User: The target is a bacterial glycosyltransferase family 2 protein, or possibly one domain of it, and the binder is a nanobody.

Target sequence: MRGNLSVGVIVSTYNSPAYLARVLEGYRLQSRYPDELIVADDGSGPETAQVVEEFAARAPFPVRHVWHEDNGFRLAEIRNRAIARAESDYLIFTDGDCVPHPCFVADHARAFRPGSFVTGKRMLVGKDLSPTFLWKGFAGALASCLTGGLSGGHHLVRLPWYNPGKKGIRGLRGCNIAVARADLLEINGFNEQIVGWGREDSELVGRLFALGRSRRETPFSAIVFHLWHPENSRASLEENDRLLKESLESGSYRCPCGIVKE

Starting nanobody: QVQLQESGGGLVQSGGSLRLSCAASRNLSRFDEMGWYRQAPGNQRELVASITRGGRINYVDSVKGRFTISRDIAENTVYLQMNSLNPEDTAVYYCKGIIKGRSWIDYYWGKGTQVTVSS

Co-folded model of the target and the binder:
């Protein structure tokens, strides 16, 4: 009955070494370790590389650091480079400012079903709490919700319930998506035409639907805690909306500008 | 897939010797660096010894003169010869491998082998 599902975690980052170090410590403390962790580095400076090296010295699992030159916000591209390096059956995409719940990896592994992809949720950490935020147990998290330091407190309730046929992209969190590696390769990964903030996650999910995959939502498990940061520029959003619409109207699941350039 | 597997651990009396082996599933020439780390209960893993592709060797001060790292490229194996063991050397010993490319670095760990030094 127990399959040998291997689980990889892909953590994207850009020049946030203090946040990244805290997020990576969360993976050292998991109830189930990932089979690999890949830092997908969108062109950070040397402090980020030092954080990854120091983490790798203490991690009880393979750690990979993949980067490209600092040339703007190119999340889709760096995630594709990470997919190309990944060896696990099941890949979880998250961010270097999203601290995982101690059961995050175990919860994702439990939620996985063949023919599906998993979309998880996040709780938001307030600005004042973010510099020192760590998971300190349910009571501590609840206290933070009651004092306004955490939002989305209903996600603290842990239930073995999934929304196993969630339609569309509503409620999608790009920092908490997990997909079978085989499916990612079939759709050719993220659409690299999408640069700048926004829509790379929606476009990926649209192509997973076109491949015939179903969305499983996890409102009561597989939670991340999203640390506060200033809002990203929305300058690219209009063009990215156009690219998303074009992709959805094509009906094709395979992106020509993905991992493999076609 | 790269796999590292340690062997050669066990129980030994103080003053004794053990030789640890780390077998790699890939040609050792692919690794830019290999090394040994150890972890005692309640502690973080710490470096013991490392060897680079070019053969440059480093040891932590506490093991200098007692431990020797070596490798056999033909057998895809890295060794740690541990002499003059004392109870403070009791730990799980892990093999680590590093492979570097142009824009990526991979860090690999073995599963560990227990070394117990009795007084």
């Amino acid at each position: 009955m127990r399959g040998n599902l291997s689980v990889g975690v892909i953590v994207s980052t850009y020049n946030s070494p203090a946040y990244l170090a805290r997020v990576l410590e969360g993976y050292r403390l998991q109830s189930r370790y990932p089979d690999e962790l890949i830092v997908a580095d969108d062109g950070s400076g040397p402090e980020t590389a030092q954080v990854v090296e120091e983490f790798a010295a203490r991690a009880p699992f393979p750690v990979r650091h993949v980067w490209h030159e600092d040339n703007g916000f190119r999340l889709a591209e760096i995630r594709n480079r990470a997919i190309a390096r990944a060896e696990s059956d099941y890949l979880i995409f998250t961010d270097g400012d999203c601290v995982p719940h101690p059961c995050f990896v175990a919860d994702h592994a439990r939620a996985f079903r063949p023919g599906s992809f998993v979309t998880g949720k996040r709780m938001l950490v307030g600005k004042d709490l973010s510099p020192t935020f760590l998971w300190k147990g349910f009571a501590g998290a609840l206290a933070s919700c009651l004092t306004g330091g955490l939002s989305g407190g209903h996600h603290l309730v842990r239930l073995p319930w999934y929304n196993p046929g969630k339609k569309g992209i509503r409620g999608l969190r790009g920092c908490n998506i997990a997909v079978a590696r085989a499916d990612l390769l079939e759709i050719n990964g993220f659409n690299e035409q999408i640069v700048g903030w926004g829509r790379e996650d929606s476009e990926l999910v649209g192509r997973l639907f076109a491949l015939g995959r179903s969305r499983r939502e996890t409102p009561f498990s597989a939670i991340v805690f999203h640390l506060w940061h200033p809002e990203n520029s929305r300058a690219s959003l209009e063009e990215n909306d156009r690219l998303l619409k074009e992709s959805l109207e094509s009906g094709s699941y395979r992106c020509p500008c993905g991992i493999v350039k076609e | 897939q790269v796999q590292l597997q340690e062997s050669g651990g066990g129980l030994v009396q103080s003053g004794g010797s053990l030789r640890l082996s780390c077998a790699a599933s890939r040609n050792l020439s692919r690794f830019d660096e290999m090394g040994w780390y150890r972890q005692a209960p309640g502690n973080q893993r710490e470096l013991v010894a490392s060897i680079t592709r070019g053969g440059r060797i480093n040891y932590v001060d506490s093991v200098k003169g007692r431990f020797t790292i070596s490798r056999d490229i033909a057998e895809n194996t890295v060794y740690l010869q541990m002499n003059s063991l004392n109870p403070e050397d009791t730990a799980v010993y892990y093999c680590k491998g590093i492979i570097k490319g142009r824009s990526w670095i991979d860090y690999y760990w073995g599963k560990g082998t227990q070394v117990t030094v009795s007084s």

Where do they meet?

Advisor: The site includes the target's strand from Val63 to Trp67, the helix and loop preceding it, and nearby Arg85. The nanobody's CDR3 loop lies along that strand, paired through backbone hydrogen bonds. Numbering is sequential along each chain, with no antibody scheme. All structures and outcomes here are computed, not measured.

User: The binder's Asp106 packs against the target's Arg64 and forms salt bridges with Arg64 and Arg85. What would you expect Asp106Phe to do to binding?

Advisor: Probably weaken it greatly. Phenylalanine rests against both arginines but forms neither salt bridge, and packing apparently cannot replace the charge. The starting design remains the incumbent, the best so far.

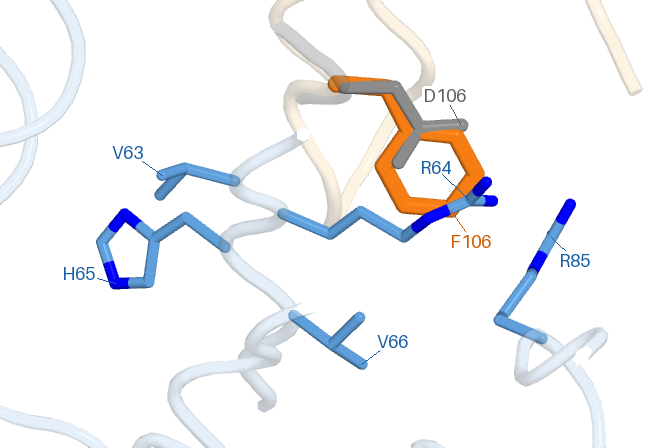
Asp106Phe near Arg64 and Arg85, with the old side chain gray, the new one orange and target residues blue. Throughout, dashed lines are the polar contacts of just the one model drawn; the text counts only contacts that most of the models share.

User: The binder's Ile105 packs on the target's Trp67, and its backbone hydrogen-bonds with His65. Would Ile105Trp loosen the grip?

Advisor: Yes, the predicted grip loosens sharply. The mutant has no reliable modelled placement, so its contacts are unknown. The large indole may fit poorly beside Trp67.

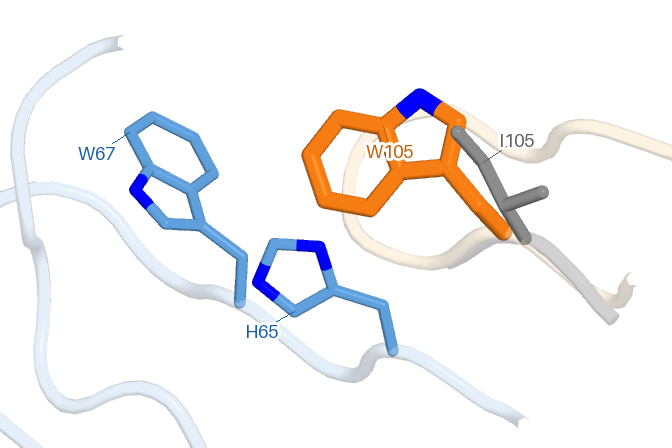
Ile105Trp beside the target's His65 and Trp67.

User: The binder's Tyr108 lies against the target's Pro62 and Arg64, hydrogen-bonding to the latter. True or false: Tyr108Trp costs some binding.

Advisor: False; it gains predicted binding, and this mutant becomes the incumbent. Tryptophan touches both residues without the hydrogen bond. Its broader ring plausibly covers the proline and arginine well enough to outweigh that loss.

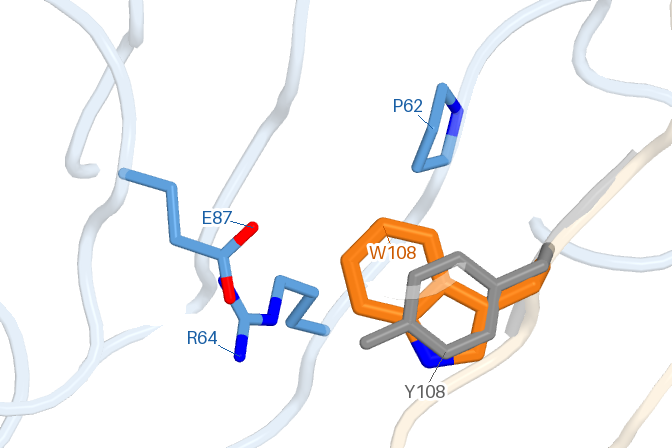
Tyr108Trp with the target's Pro62, Arg64 and Glu87.

User: In this incumbent, Asp106 still pairs with both target arginines. What should Asp106Asn do?

Advisor: Probably weaken binding severely. Asparagine still touches Arg64, but both salt bridges disappear. Since it is nearly the same shape as aspartate, the missing charge is the likely cause.

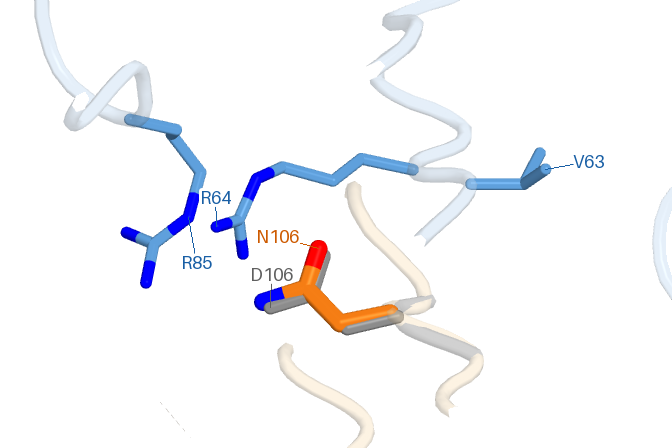
Asp106Asn with the target's Val63, Arg64 and Arg85.

User: The binder's Tyr107 rests on the target's Ala56 and Val63, with a backbone hydrogen bond to Val63. Would Tyr107Val lose grip?

Advisor: Yes, a great deal in the prediction. Valine keeps the backbone bond and the Ala56 contact but no longer packs on Val63. It seems unable to fill the space between helix and strand as the ring does.

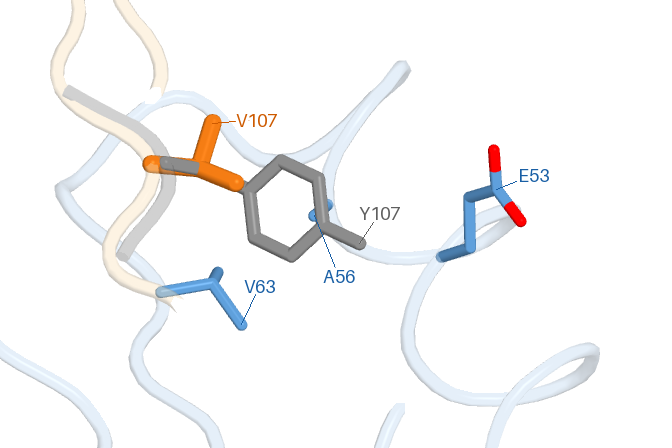
Tyr107Val near the target's Glu53, Ala56 and Val63.

User: True or false: Asp106Ser, replacing the partner of Arg64 and Arg85, costs binding.

Advisor: True, much of the predicted binding is lost. Serine touches Arg64 and hydrogen-bonds to it, but a neutral hydroxyl appears a poor substitute for a carboxylate engaging two positive charges.

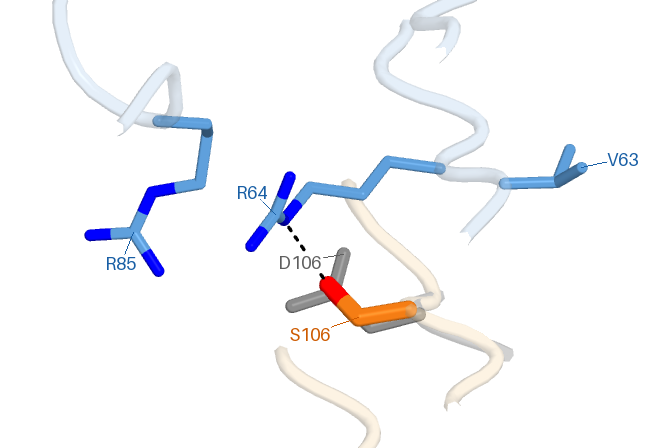
Asp106Ser with the target's Val63, Arg64 and Arg85.

User: The binder's Trp104 lies on the target's Val66 and Arg85. What do you expect from Trp104Glu?

Advisor: Probably far weaker binding, and no trustworthy arrangement of the complex emerges. Glutamate could in principle pair with Arg85, but it lacks the broad face that likely shields Val66 and the arginine's hydrocarbon stem.

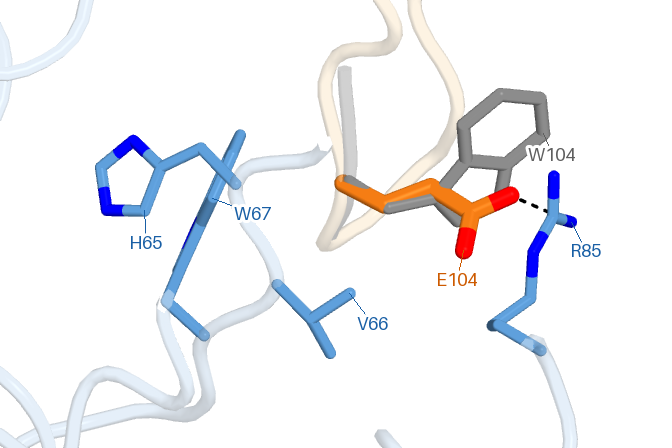
Trp104Glu near the target's Val66, Trp67 and Arg85.

User: Would Tyr107Phe, at the ring contacting the target's Ala56 and Val63, loosen the grip?

Advisor: Yes, the predicted grip loosens, though less than with valine. Phenylalanine keeps those contacts and the backbone bond, and also touches Glu53. The hydroxyl apparently contributes something, but the contacts don't reveal what.

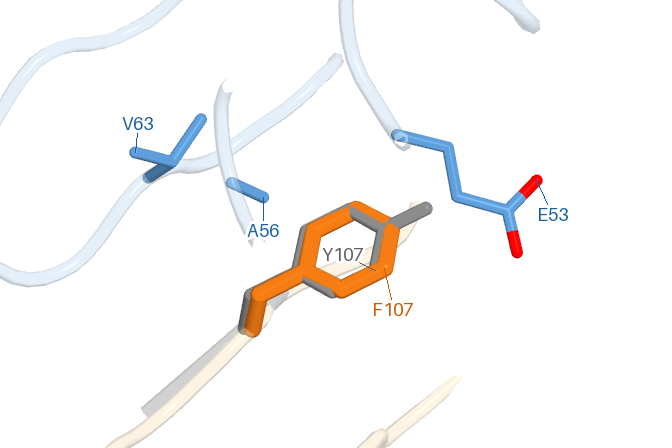
Tyr107Phe near the target's Glu53, Ala56 and Val63.

User: True or false: Tyr107Leu, at that same spot on Ala56 and Val63, costs binding.

Advisor: True, the predicted loss is large, and the binder cannot be placed with confidence. Taken with valine and phenylalanine, this suggests that greasiness is insufficient and the spot prefers a flat aromatic ring.

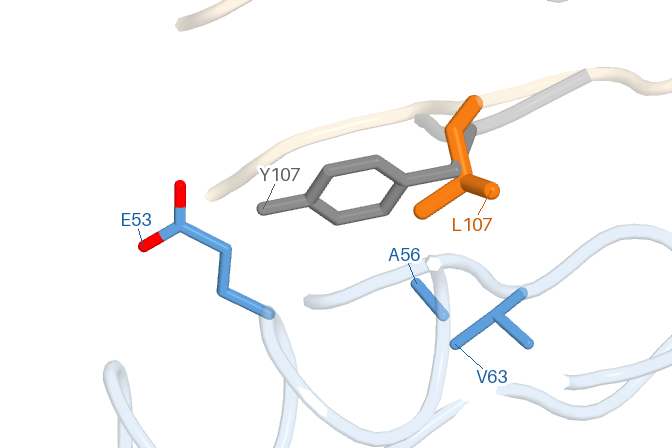
Tyr107Leu laid onto the incumbent's pose, near the target's Glu53, Ala56 and Val63.

User: In the incumbent, Ser103 touches the target's Trp67, pairs with its backbone and hydrogen-bonds to Arg81. What would Ser103Glu do?

Advisor: Probably nothing much to binding, so the incumbent stays. Glutamate keeps the Trp67 contacts and swaps the Arg81 hydrogen bond for a salt bridge. The cost of shedding water and ordering a longer side chain may cancel the gain.

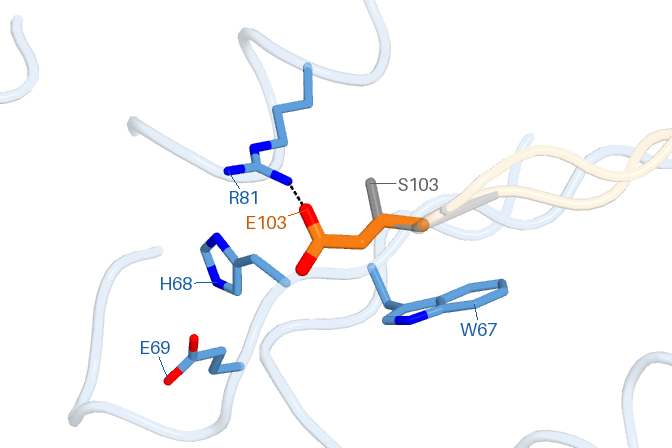
Ser103Glu with the target's Trp67, Glu69 and Arg81.

User: Arg30, in the binder's CDR1, has no lasting contact with the target. Would Arg30Leu lose grip?

Advisor: No, the predicted grip stays about the same. Leucine makes no consistent contact either, which probably explains the indifference. The mutation is not carried forward.

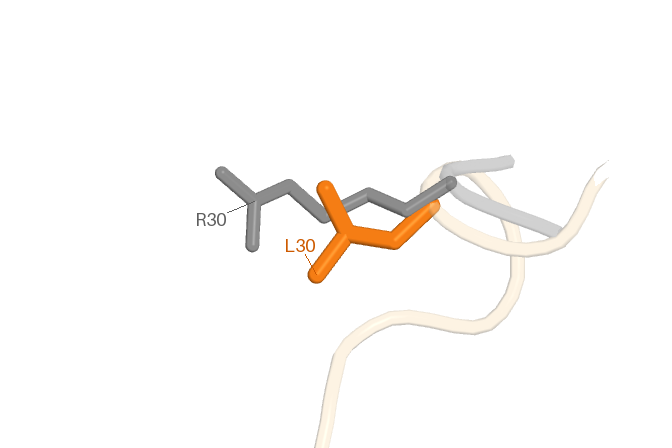
Arg30Leu, with no target residue close enough to draw.

User: Ile105 packs on the target's Trp67 and pairs with the His65 backbone. True or false: Ile105Leu costs binding.

Advisor: True, predicted binding falls steeply. Leucine retains both interactions, so the contacts don't explain it. One possibility is that isoleucine, branched next to the backbone, better supports the extended shape needed for strand pairing.

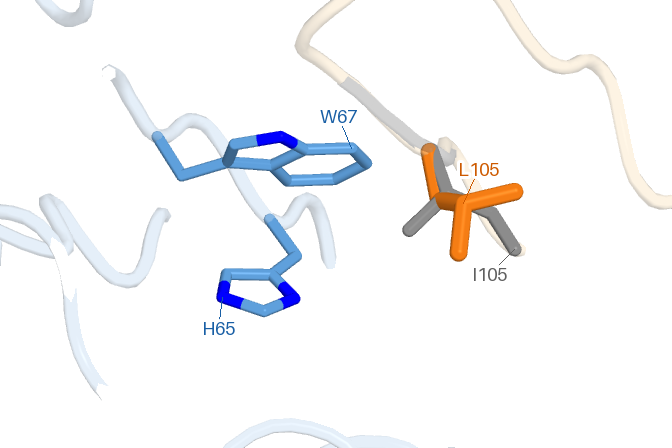
Ile105Leu beside the target's His65 and Trp67.

User: What would you expect of Ser103Lys, where serine contacts the target's Trp67 and Arg81?

Advisor: Probably weaker binding. Lysine keeps the Trp67 contacts and reaches Glu69 to form a salt bridge, but the Arg81 bond goes. Serine and glutamate both engage Arg81, so losing that link, or placing a positive charge near it, may be the problem.

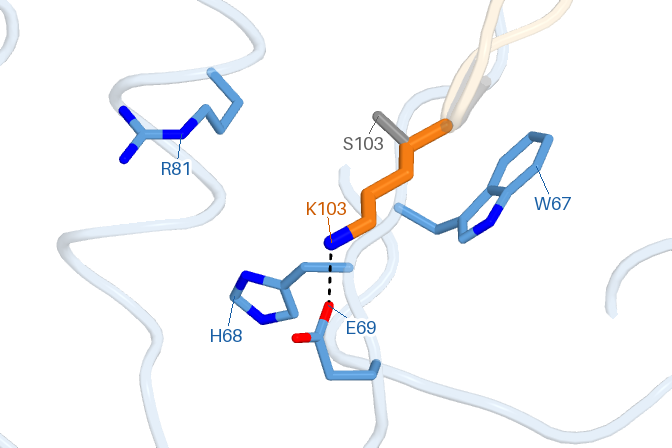
Ser103Lys with the target's Trp67, Glu69 and Arg81.

User: Lys96, at the base of the binder's CDR3, only grazes the target's Ala56 and Ala57. Would Lys96Arg loosen the grip?

Advisor: No, the predicted grip tightens, and this mutant becomes the incumbent, retaining Trp108. Arginine settles against Ala57. The charge is unchanged, so its longer reach and flat tip probably give a snugger fit on the helix.

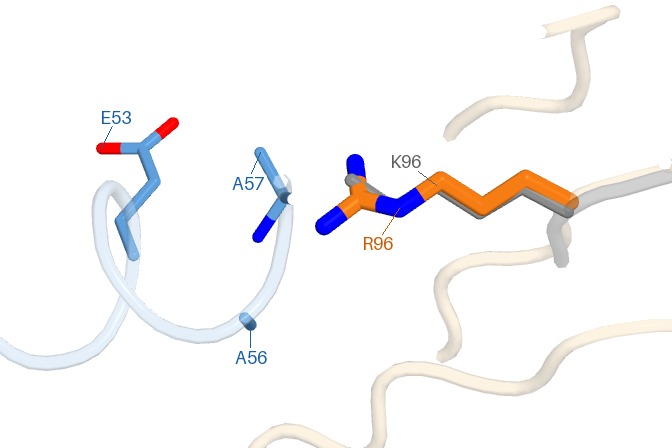
Lys96Arg near the target's Glu53, Ala56 and Ala57.

User: True or false: Ile105Pro, at the residue contacting the target's His65 and Trp67, costs binding.

Advisor: True, the predicted loss is heavy. The binder adopts a different pose, with proline against the target's Leu248. Proline has no backbone NH and fits strands poorly, so it likely disrupts the pairing with His65.

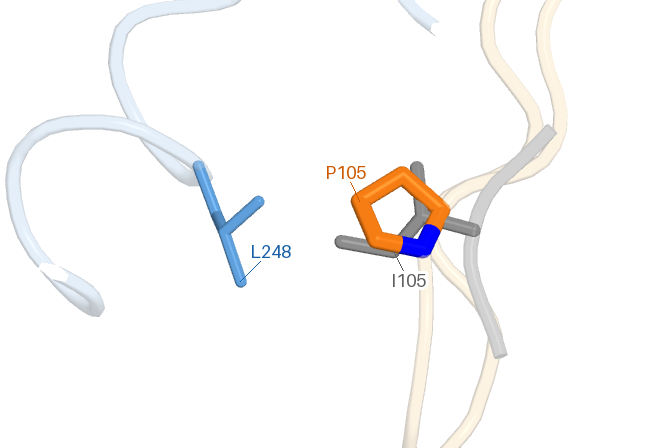
Ile105Pro near the target's Leu248, with the old binder laid onto the new pose.

User: Which design is best overall?

Advisor: The one carrying Lys96Arg + Tyr108Trp. Its interface is confidently modelled, and its predicted binding is far better than the starting design's.

Final nanobody: QVQLQESGGGLVQSGGSLRLSCAASRNLSRFDEMGWYRQAPGNQRELVASITRGGRINYVDSVKGRFTISRDIAENTVYLQMNSLNPEDTAVYYCRGIIKGRSWIDYWWGKGTQVTVSS

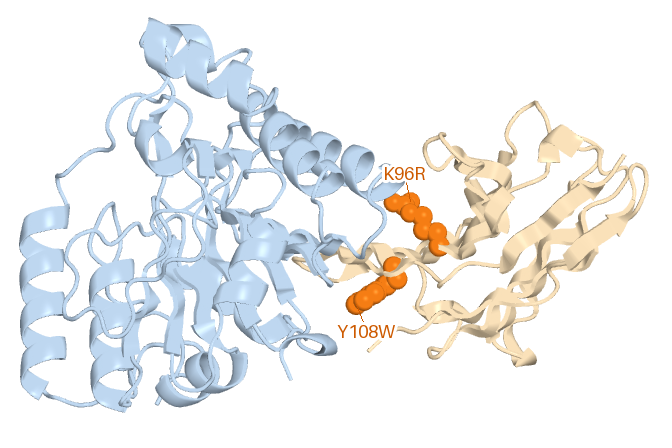
The whole final complex, with the target pale blue, the binder pale orange and side chains that differ from the start as orange spheres.

User: What does this target want from a binder?

Advisor: The predictions favor an extended CDR3 whose positions 103, 105 and 107 pair with the backbone of the target's Trp67, His65 and Val63. Along that stretch, they favor tryptophan at 104 over Val66 and Arg85, isoleucine at 105 against Trp67, negatively charged aspartate at 106 for Arg64 and Arg85, and tyrosine at 107 on Ala56 and Val63. Modelled binding improves with larger flat groups on the flanks: tryptophan at 108 over Pro62 and Arg64, and arginine at 96 against Ala57. Serine and glutamate serve about equally at 103.

They disfavor neutral residues at 106, glutamate at 104, lysine at 103, and leucine, tryptophan or proline at 105. At 107, avoid aliphatic side chains above all, though even phenylalanine falls short. A new salt bridge or a conservative swap does not by itself promise better predicted binding.